Q: What is the target?

A: It is a stress-response A/B barrel domain-containing protein, possibly just one domain of it. A 94-residue minibinder sits against a helical stretch of it and nearby strands and loops.

Q: Here is the target sequence: MILRKQHEEKATPVLMHIVLFTLKKELDWTSEEVIDAERATHAHPNFIDEIKGWACGRNTTQREIAADFMVMGLFESRDDLNAYLIHPDHQAGVKKWQAIADWKVVDIELNSHSTLNRGLLARLNELTAVC

And here is the starting binder: GRLPKKEREERDTPEERAKREPYEAKIQKIMDKKQKALAKLLAVRAKLRAKLAANPGDKKVQAQLKYVNRLIKAQMKKILKFYAKHPDVFDDMP

Here is the predicted structure of the unmutated complex.
Amino acid sequence: MILRKQHEEKATPVLMHIVLFTLKKELDWTSEEVIDAERATHAHPNFIDEIKGWACGRNTTQREIAADFMVMGLFESRDDLNAYLIHPDHQAGVKKWQAIADWKVVDIELNSHSTLNRGLLARLNELTAVC
Amino acid sequence: GRLPKKEREERDTPEERAKREPYEAKIQKIMDKKQKALAKLLAVRAKLRAKLAANPGDKKVQAQLKYVNRLIKAQMKKILKFYAKHPDVFDDMP
């Protein structure tokens, strides 16, 4: 009853914010400024309430089309994503990345139809909860 | 669609760059002031959260926290509006 009512009242969709960073030519994972930017990005959930899920990781594939670093964040609304974007902690991280990388962004909306058909969110919970 | 900001800047003539850079610095300075105001509000909220954690039933702190959260939301809206007003300066945020 409660879940159906909340769904019918248009619960705000979860947003998945994905950023792929590509390091500039002379930089790699031994560069101190790259490690500093990585550390700042890992720390954002410590300071930014609007982040409801967070994962970062270095590329493990040796392919020409691969990016170097991925960030994935979950947000409960567009307003929360926007608050994250302009948050001072995020802005400090952006300045670090601007010096060392290019990036591409994709934002997607997760909703009950996507989750119901494929079970992605339930599967992620199962896989990460076992740890 | 529109080229990424870095690519647009690489195509600038020297005259275009000479106009663009001071303009961008002026807009960034205004944004920095707005960001400092937000940071102060966030610091106030952090102190109030610590007080509430020490005494969860403190109704004065609860009310103060509600009020500062409204101020934070209002300041964030001002920043977002200013950001949207200047897509030529702020278009590439990750």

How do they meet?

A: Binder helices 2 and 3 lie against the target around I86 and P88, while the binder's tail reaches target V19, F21 and W103. All structures and binding outcomes here are computed predictions, not measurements. Each candidate makes one substitution in the template, the best binder so far.

Q: What does M76->L do in helix 3?

A: It brings a large predicted loss. Leucine rests against target A83 and I86 just as methionine does, so the contacts don't explain the drop.

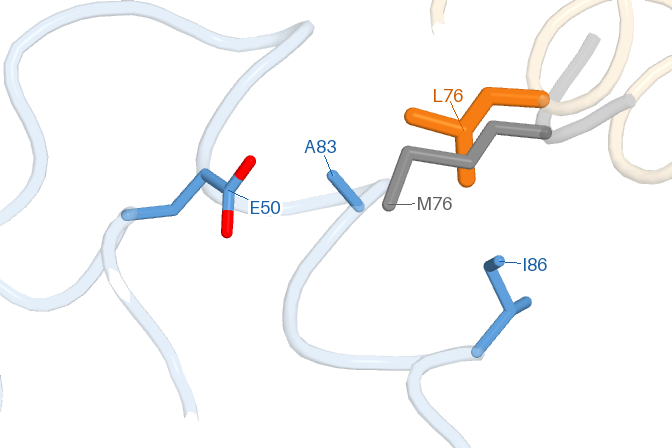
M76->L near target E50, A83 and I86, with the old side chain gray, the new one orange and target residues blue. In every panel, a dashed line is a polar contact in that particular model; a bond that most other predictions lack is treated as absent in the text.

Q: And M76->Q?

A: Predicted affinity rises, and this becomes the template. Glutamine keeps the contact with target I86 but gives up A83. Since leucine fares so poorly, the position may suit a side chain that is slender near its base and polar at its tip.

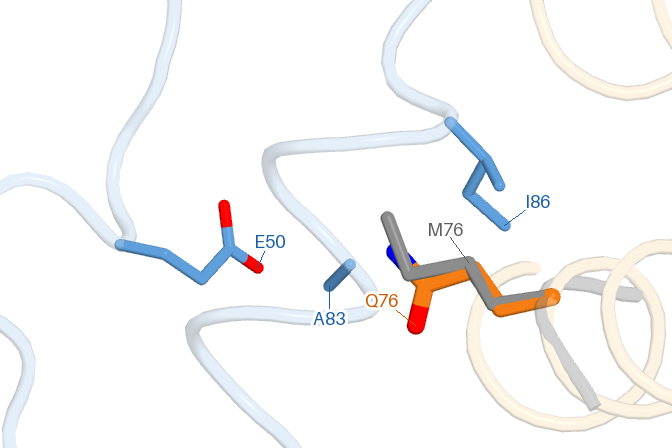
M76->Q beside target E50, A83 and I86.

Q: What about D92->L in the tail loop?

A: It ranks about the same, so the template stays. Aspartate only grazes target W103, whereas the leucine variant makes a backbone hydrogen bond to it. Binder K6 also leaves the like-charged target K24, but neither change yields a clear benefit.

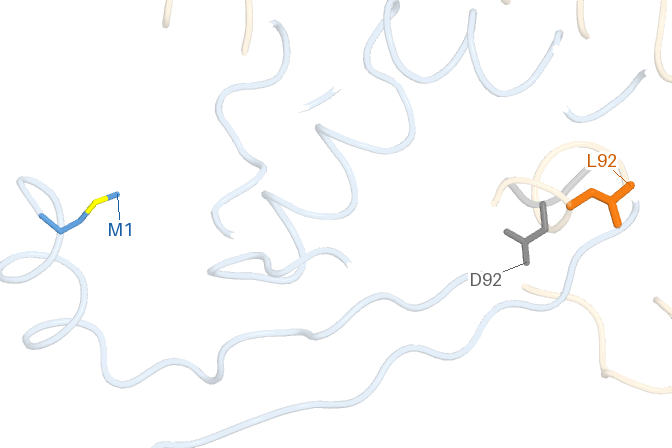
D92->L with target M1.

Q: How does L80->V fare in helix 3?

A: Predicted affinity holds level, and leucine stays. Both side chains lie against target N82 and I86, so a somewhat smaller hydrophobic group seems sufficient.

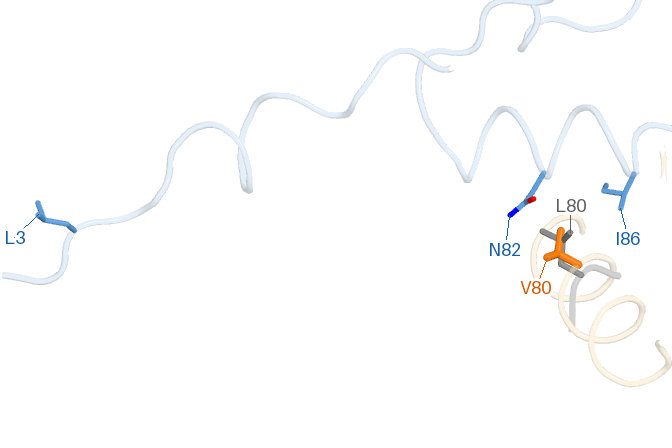
L80->V near target L3, N82 and I86.

Q: What happens with M93->L in the tail?

A: The calculation is indifferent, and methionine remains. In this template either residue leans on target L85. Binder P94 gains packing against target H90, to no evident advantage.

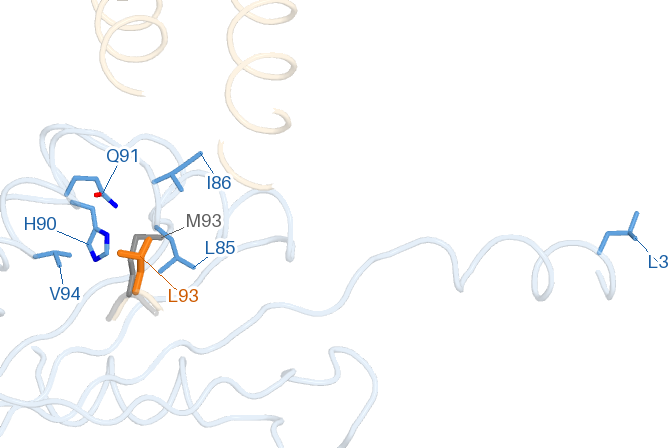
M93->L among target L85, I86, H90, Q91 and V94.

Q: And Q35->F in helix 2?

A: The calculation disfavors it, so it is dropped. Glutamine hydrogen-bonds to the backbone of target I86; phenylalanine instead presses against target I86 and Q91. The ring cannot make that bond, and its bulk may fit too poorly to compensate.

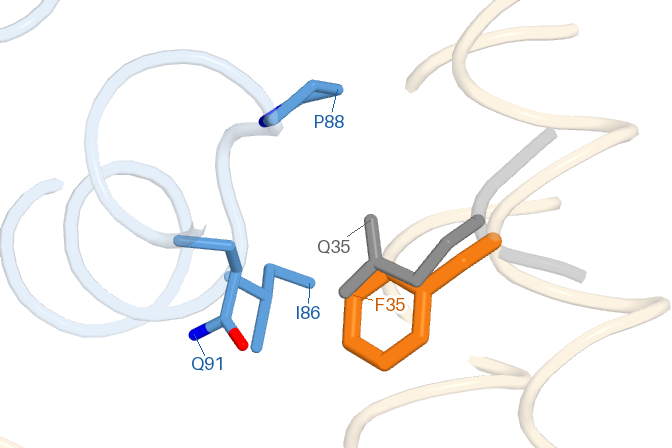
Q35->F beside target I86, P88 and Q91.

Q: What does R2->M do in the opening loop?

A: The ranking hardly moves, and the template stands. Neither residue has a lasting contact with the target, which probably explains why removing the charge matters little.

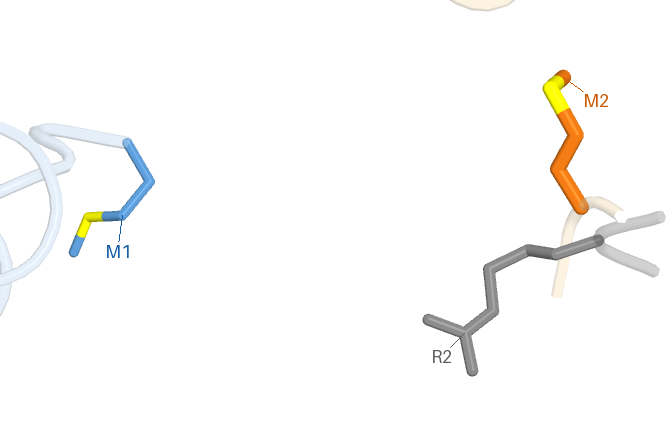
R2->M with target M1.

Q: How about Q35->V?

A: This candidate is more likely to bind, by the model, and becomes the template. Valine trades the hydrogen bond to target I86 for packing against target P88 and Q91. Phenylalanine misses P88, so a compact hydrophobic group against the proline ring may be what helps. Other new contacts could contribute: binder K6 and D32 form salt bridges with target D102 and K95, respectively, and binder D92 makes a backbone hydrogen bond to target W103.

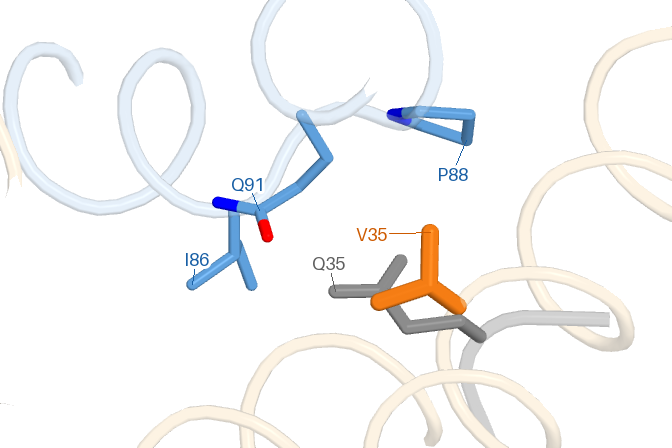
Q35->V beside target I86, P88 and Q91.

Q: What does M93->L do on this template?

A: There is no clear predicted gain or loss, so it is not kept. Leucine retains target L85 and adds target V94, while binder P94 settles against target H90. Extra contact need not mean a better rank.

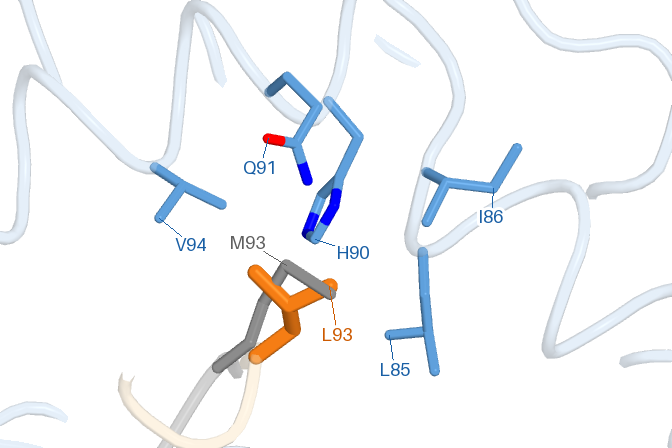
M93->L near target L85, H90 and V94.

Q: And L80->A?

A: Predicted affinity falls, and leucine stays. Alanine loses target N82 and only brushes target I86. Valine keeps both contacts and is tolerated, which suggests that a lone methyl group is too small to cover this patch.

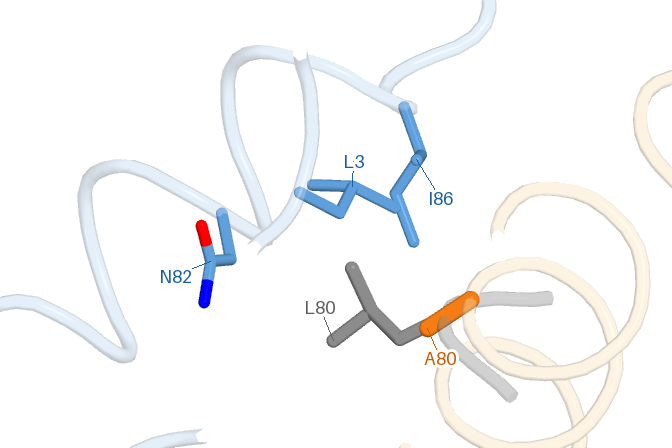
L80->A with target L3, N82 and I86.

Q: What comes of Y83->V in helix 3?

A: It ranks better and is carried forward as the template. Tyrosine has no persistent target contact, and valine just skims target I86. So light a touch hardly explains the result, though removing the large ring may let the helix sit more comfortably.

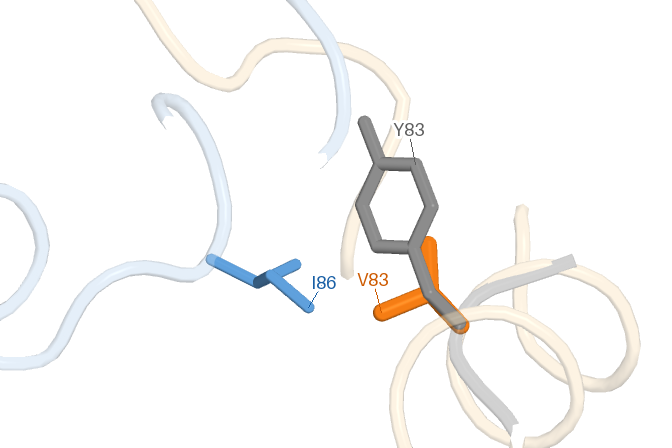
Y83->V near target I86.

Q: What about R49->H in helix 2?

A: Predicted affinity is about unchanged, and arginine remains. Its salt bridge to target D49 disappears, and the shorter, mostly neutral histidine finds no stable partner. That bridge appears dispensable.

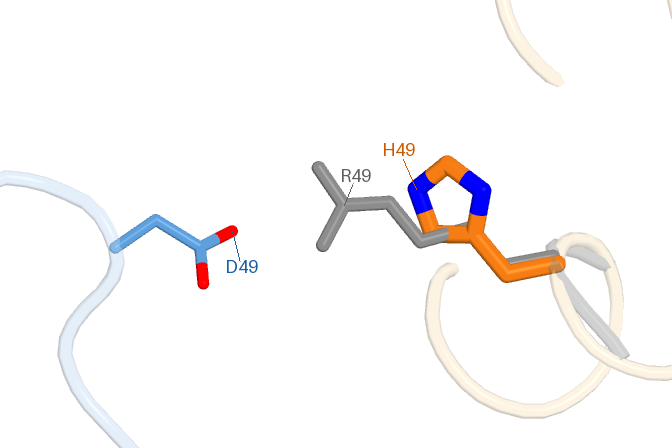
Binder R49->H opposite target D49.

Q: How does M93->L fare now that the binder has V83?

A: It again ranks level and is left out. Methionine now only lightly touches target L85, Q91, W103 and V105. Leucine sits more firmly on L85, and binder P94 gains packing with target H90, without apparent reward.

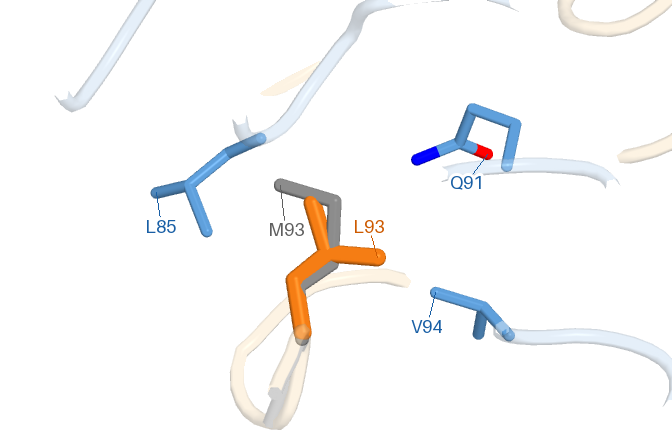
M93->L beside target L85, Q91 and V94.

Q: And M93->W?

A: The calculation has no real preference, so methionine stays. The broad ring replaces those light touches with packing against target I86, Q91 and V94, while binder K6 stops packing against target D102. The position seems tolerant of hydrophobic side chains of quite different sizes.

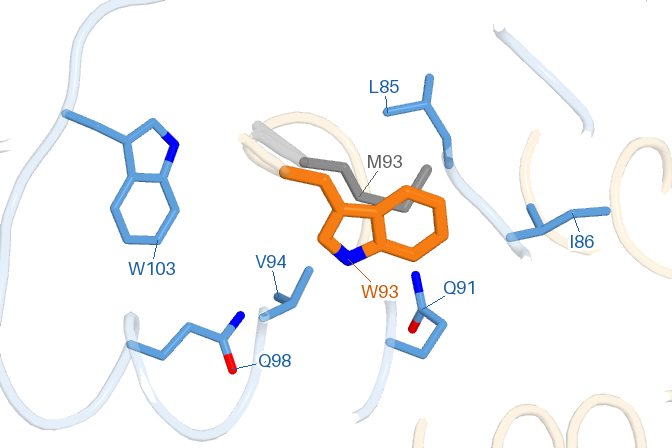
M93->W among target L85, I86, Q91, V94 and W103.

Q: What does P87->A do in the loop after helix 3?

A: The rank is much the same, and proline is retained. Neither residue holds a contact with the target, and proline's rigidity seems unnecessary here. Binder K6 again loses its packing on target D102 at no evident cost.

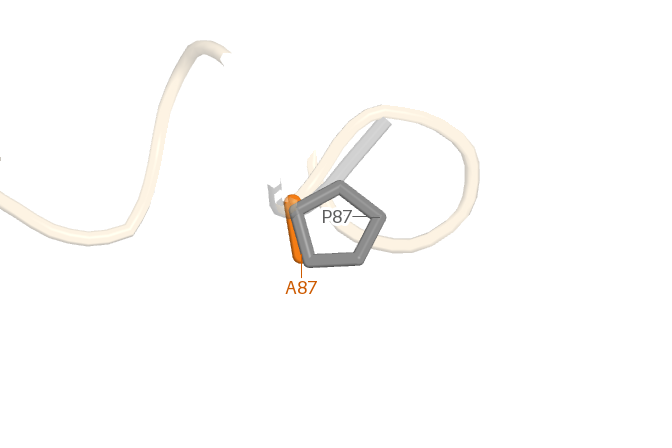
P87->A, with no target residue near enough to draw.

Q: How about R45->Q in helix 2?

A: By the model, binding is about as likely as before, so the template stands. Neutral glutamine gives up the salt bridge to target D49 and gains nothing lasting. Binder R49 also pairs with that aspartate, so each arginine may cover for the other.

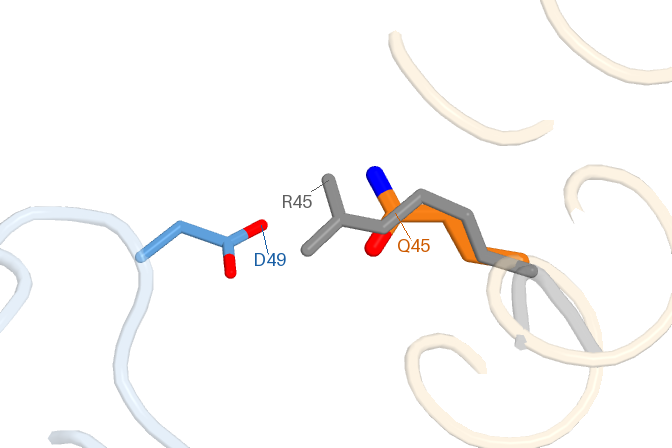
R45->Q opposite target D49.

Q: What happens with L80->W?

A: Predicted affinity stays about level, and leucine is kept. Tryptophan maintains contact with target N82 and I86 and extends to target L85. Once this patch is covered, more bulk apparently adds little.

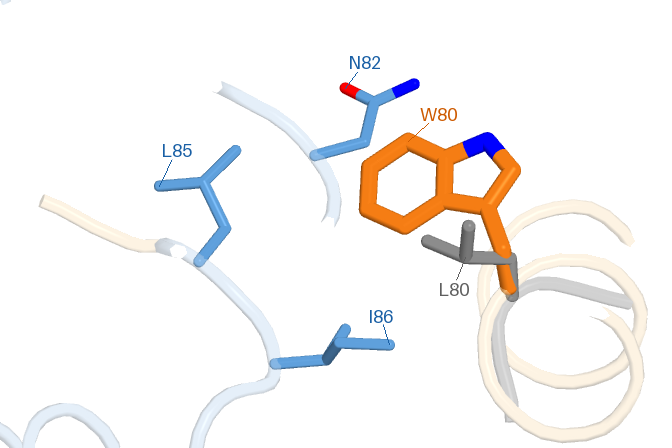
L80->W against target N82, L85 and I86.

Q: And L38->Y in helix 2?

A: It roughly ties with the template and is not adopted. Leucine rests on target P88, while tyrosine spreads across target I86, H87 and P88, and binder M31 also meets I86. The contacts don't reveal why the wider footprint earns nothing.

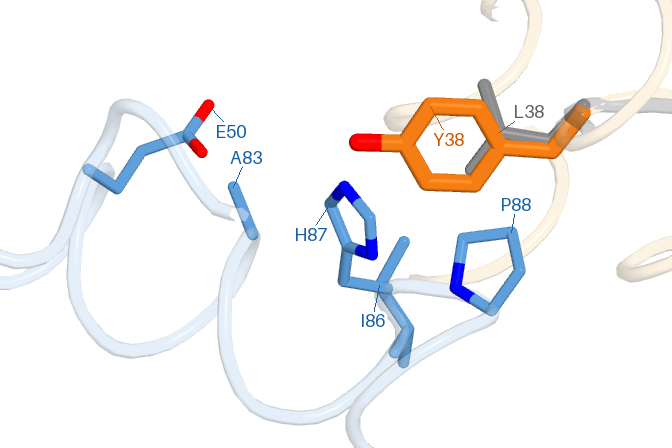
L38->Y near target I86, H87 and P88.

Q: Which design ranks best overall?

A: The one carrying M76->Q, Q35->V and Y83->V. It ranks far better than the start, and its interface is predicted with confidence.

Its sequence is: GRLPKKEREERDTPEERAKREPYEAKIQKIMDKKVKALAKLLAVRAKLRAKLAANPGDKKVQAQLKYVNRLIKAQQKKILKFVAKHPDVFDDMP

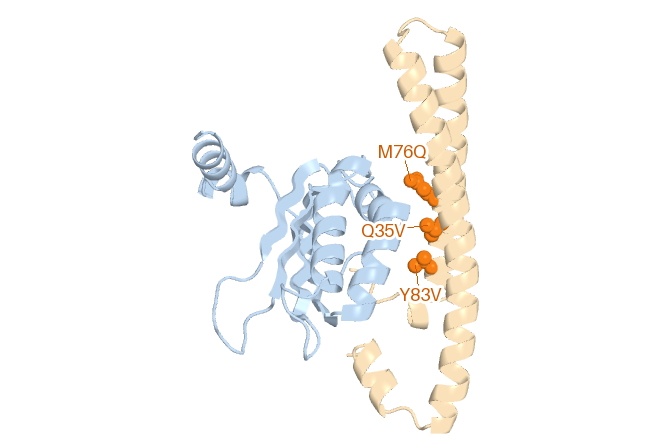
The final complex, with the target pale blue, the binder pale orange and the substituted side chains V35, Q76 and V83 as orange spheres.

Q: What does this target want from a binder?

A: The predictions favor well-fitted packing around target I86 and P88. Binder V35, L38, A39 and L42 gather around P88, while binder Q76, I79 and L80 cover I86. Among the residues compared, the calculation prefers compact valine at binder positions 35 and 83, glutamine at 76, and a hydrophobic side chain at least as large as valine at 80.

In the tail, binder P94 nestles against target V19, F21, V94 and W103, though no substitution tests its importance. Salt bridges link binder K6 to target D102, binder D32 to target K95, and binder R45 and R49 to target D49. Either arginine can go individually with little predicted effect.

Larger rings at binder positions 38, 80 and 93 add contact without a predicted gain. The choices the predictions advise against are phenylalanine at 35, alanine at 80 and, most strongly, leucine at 76.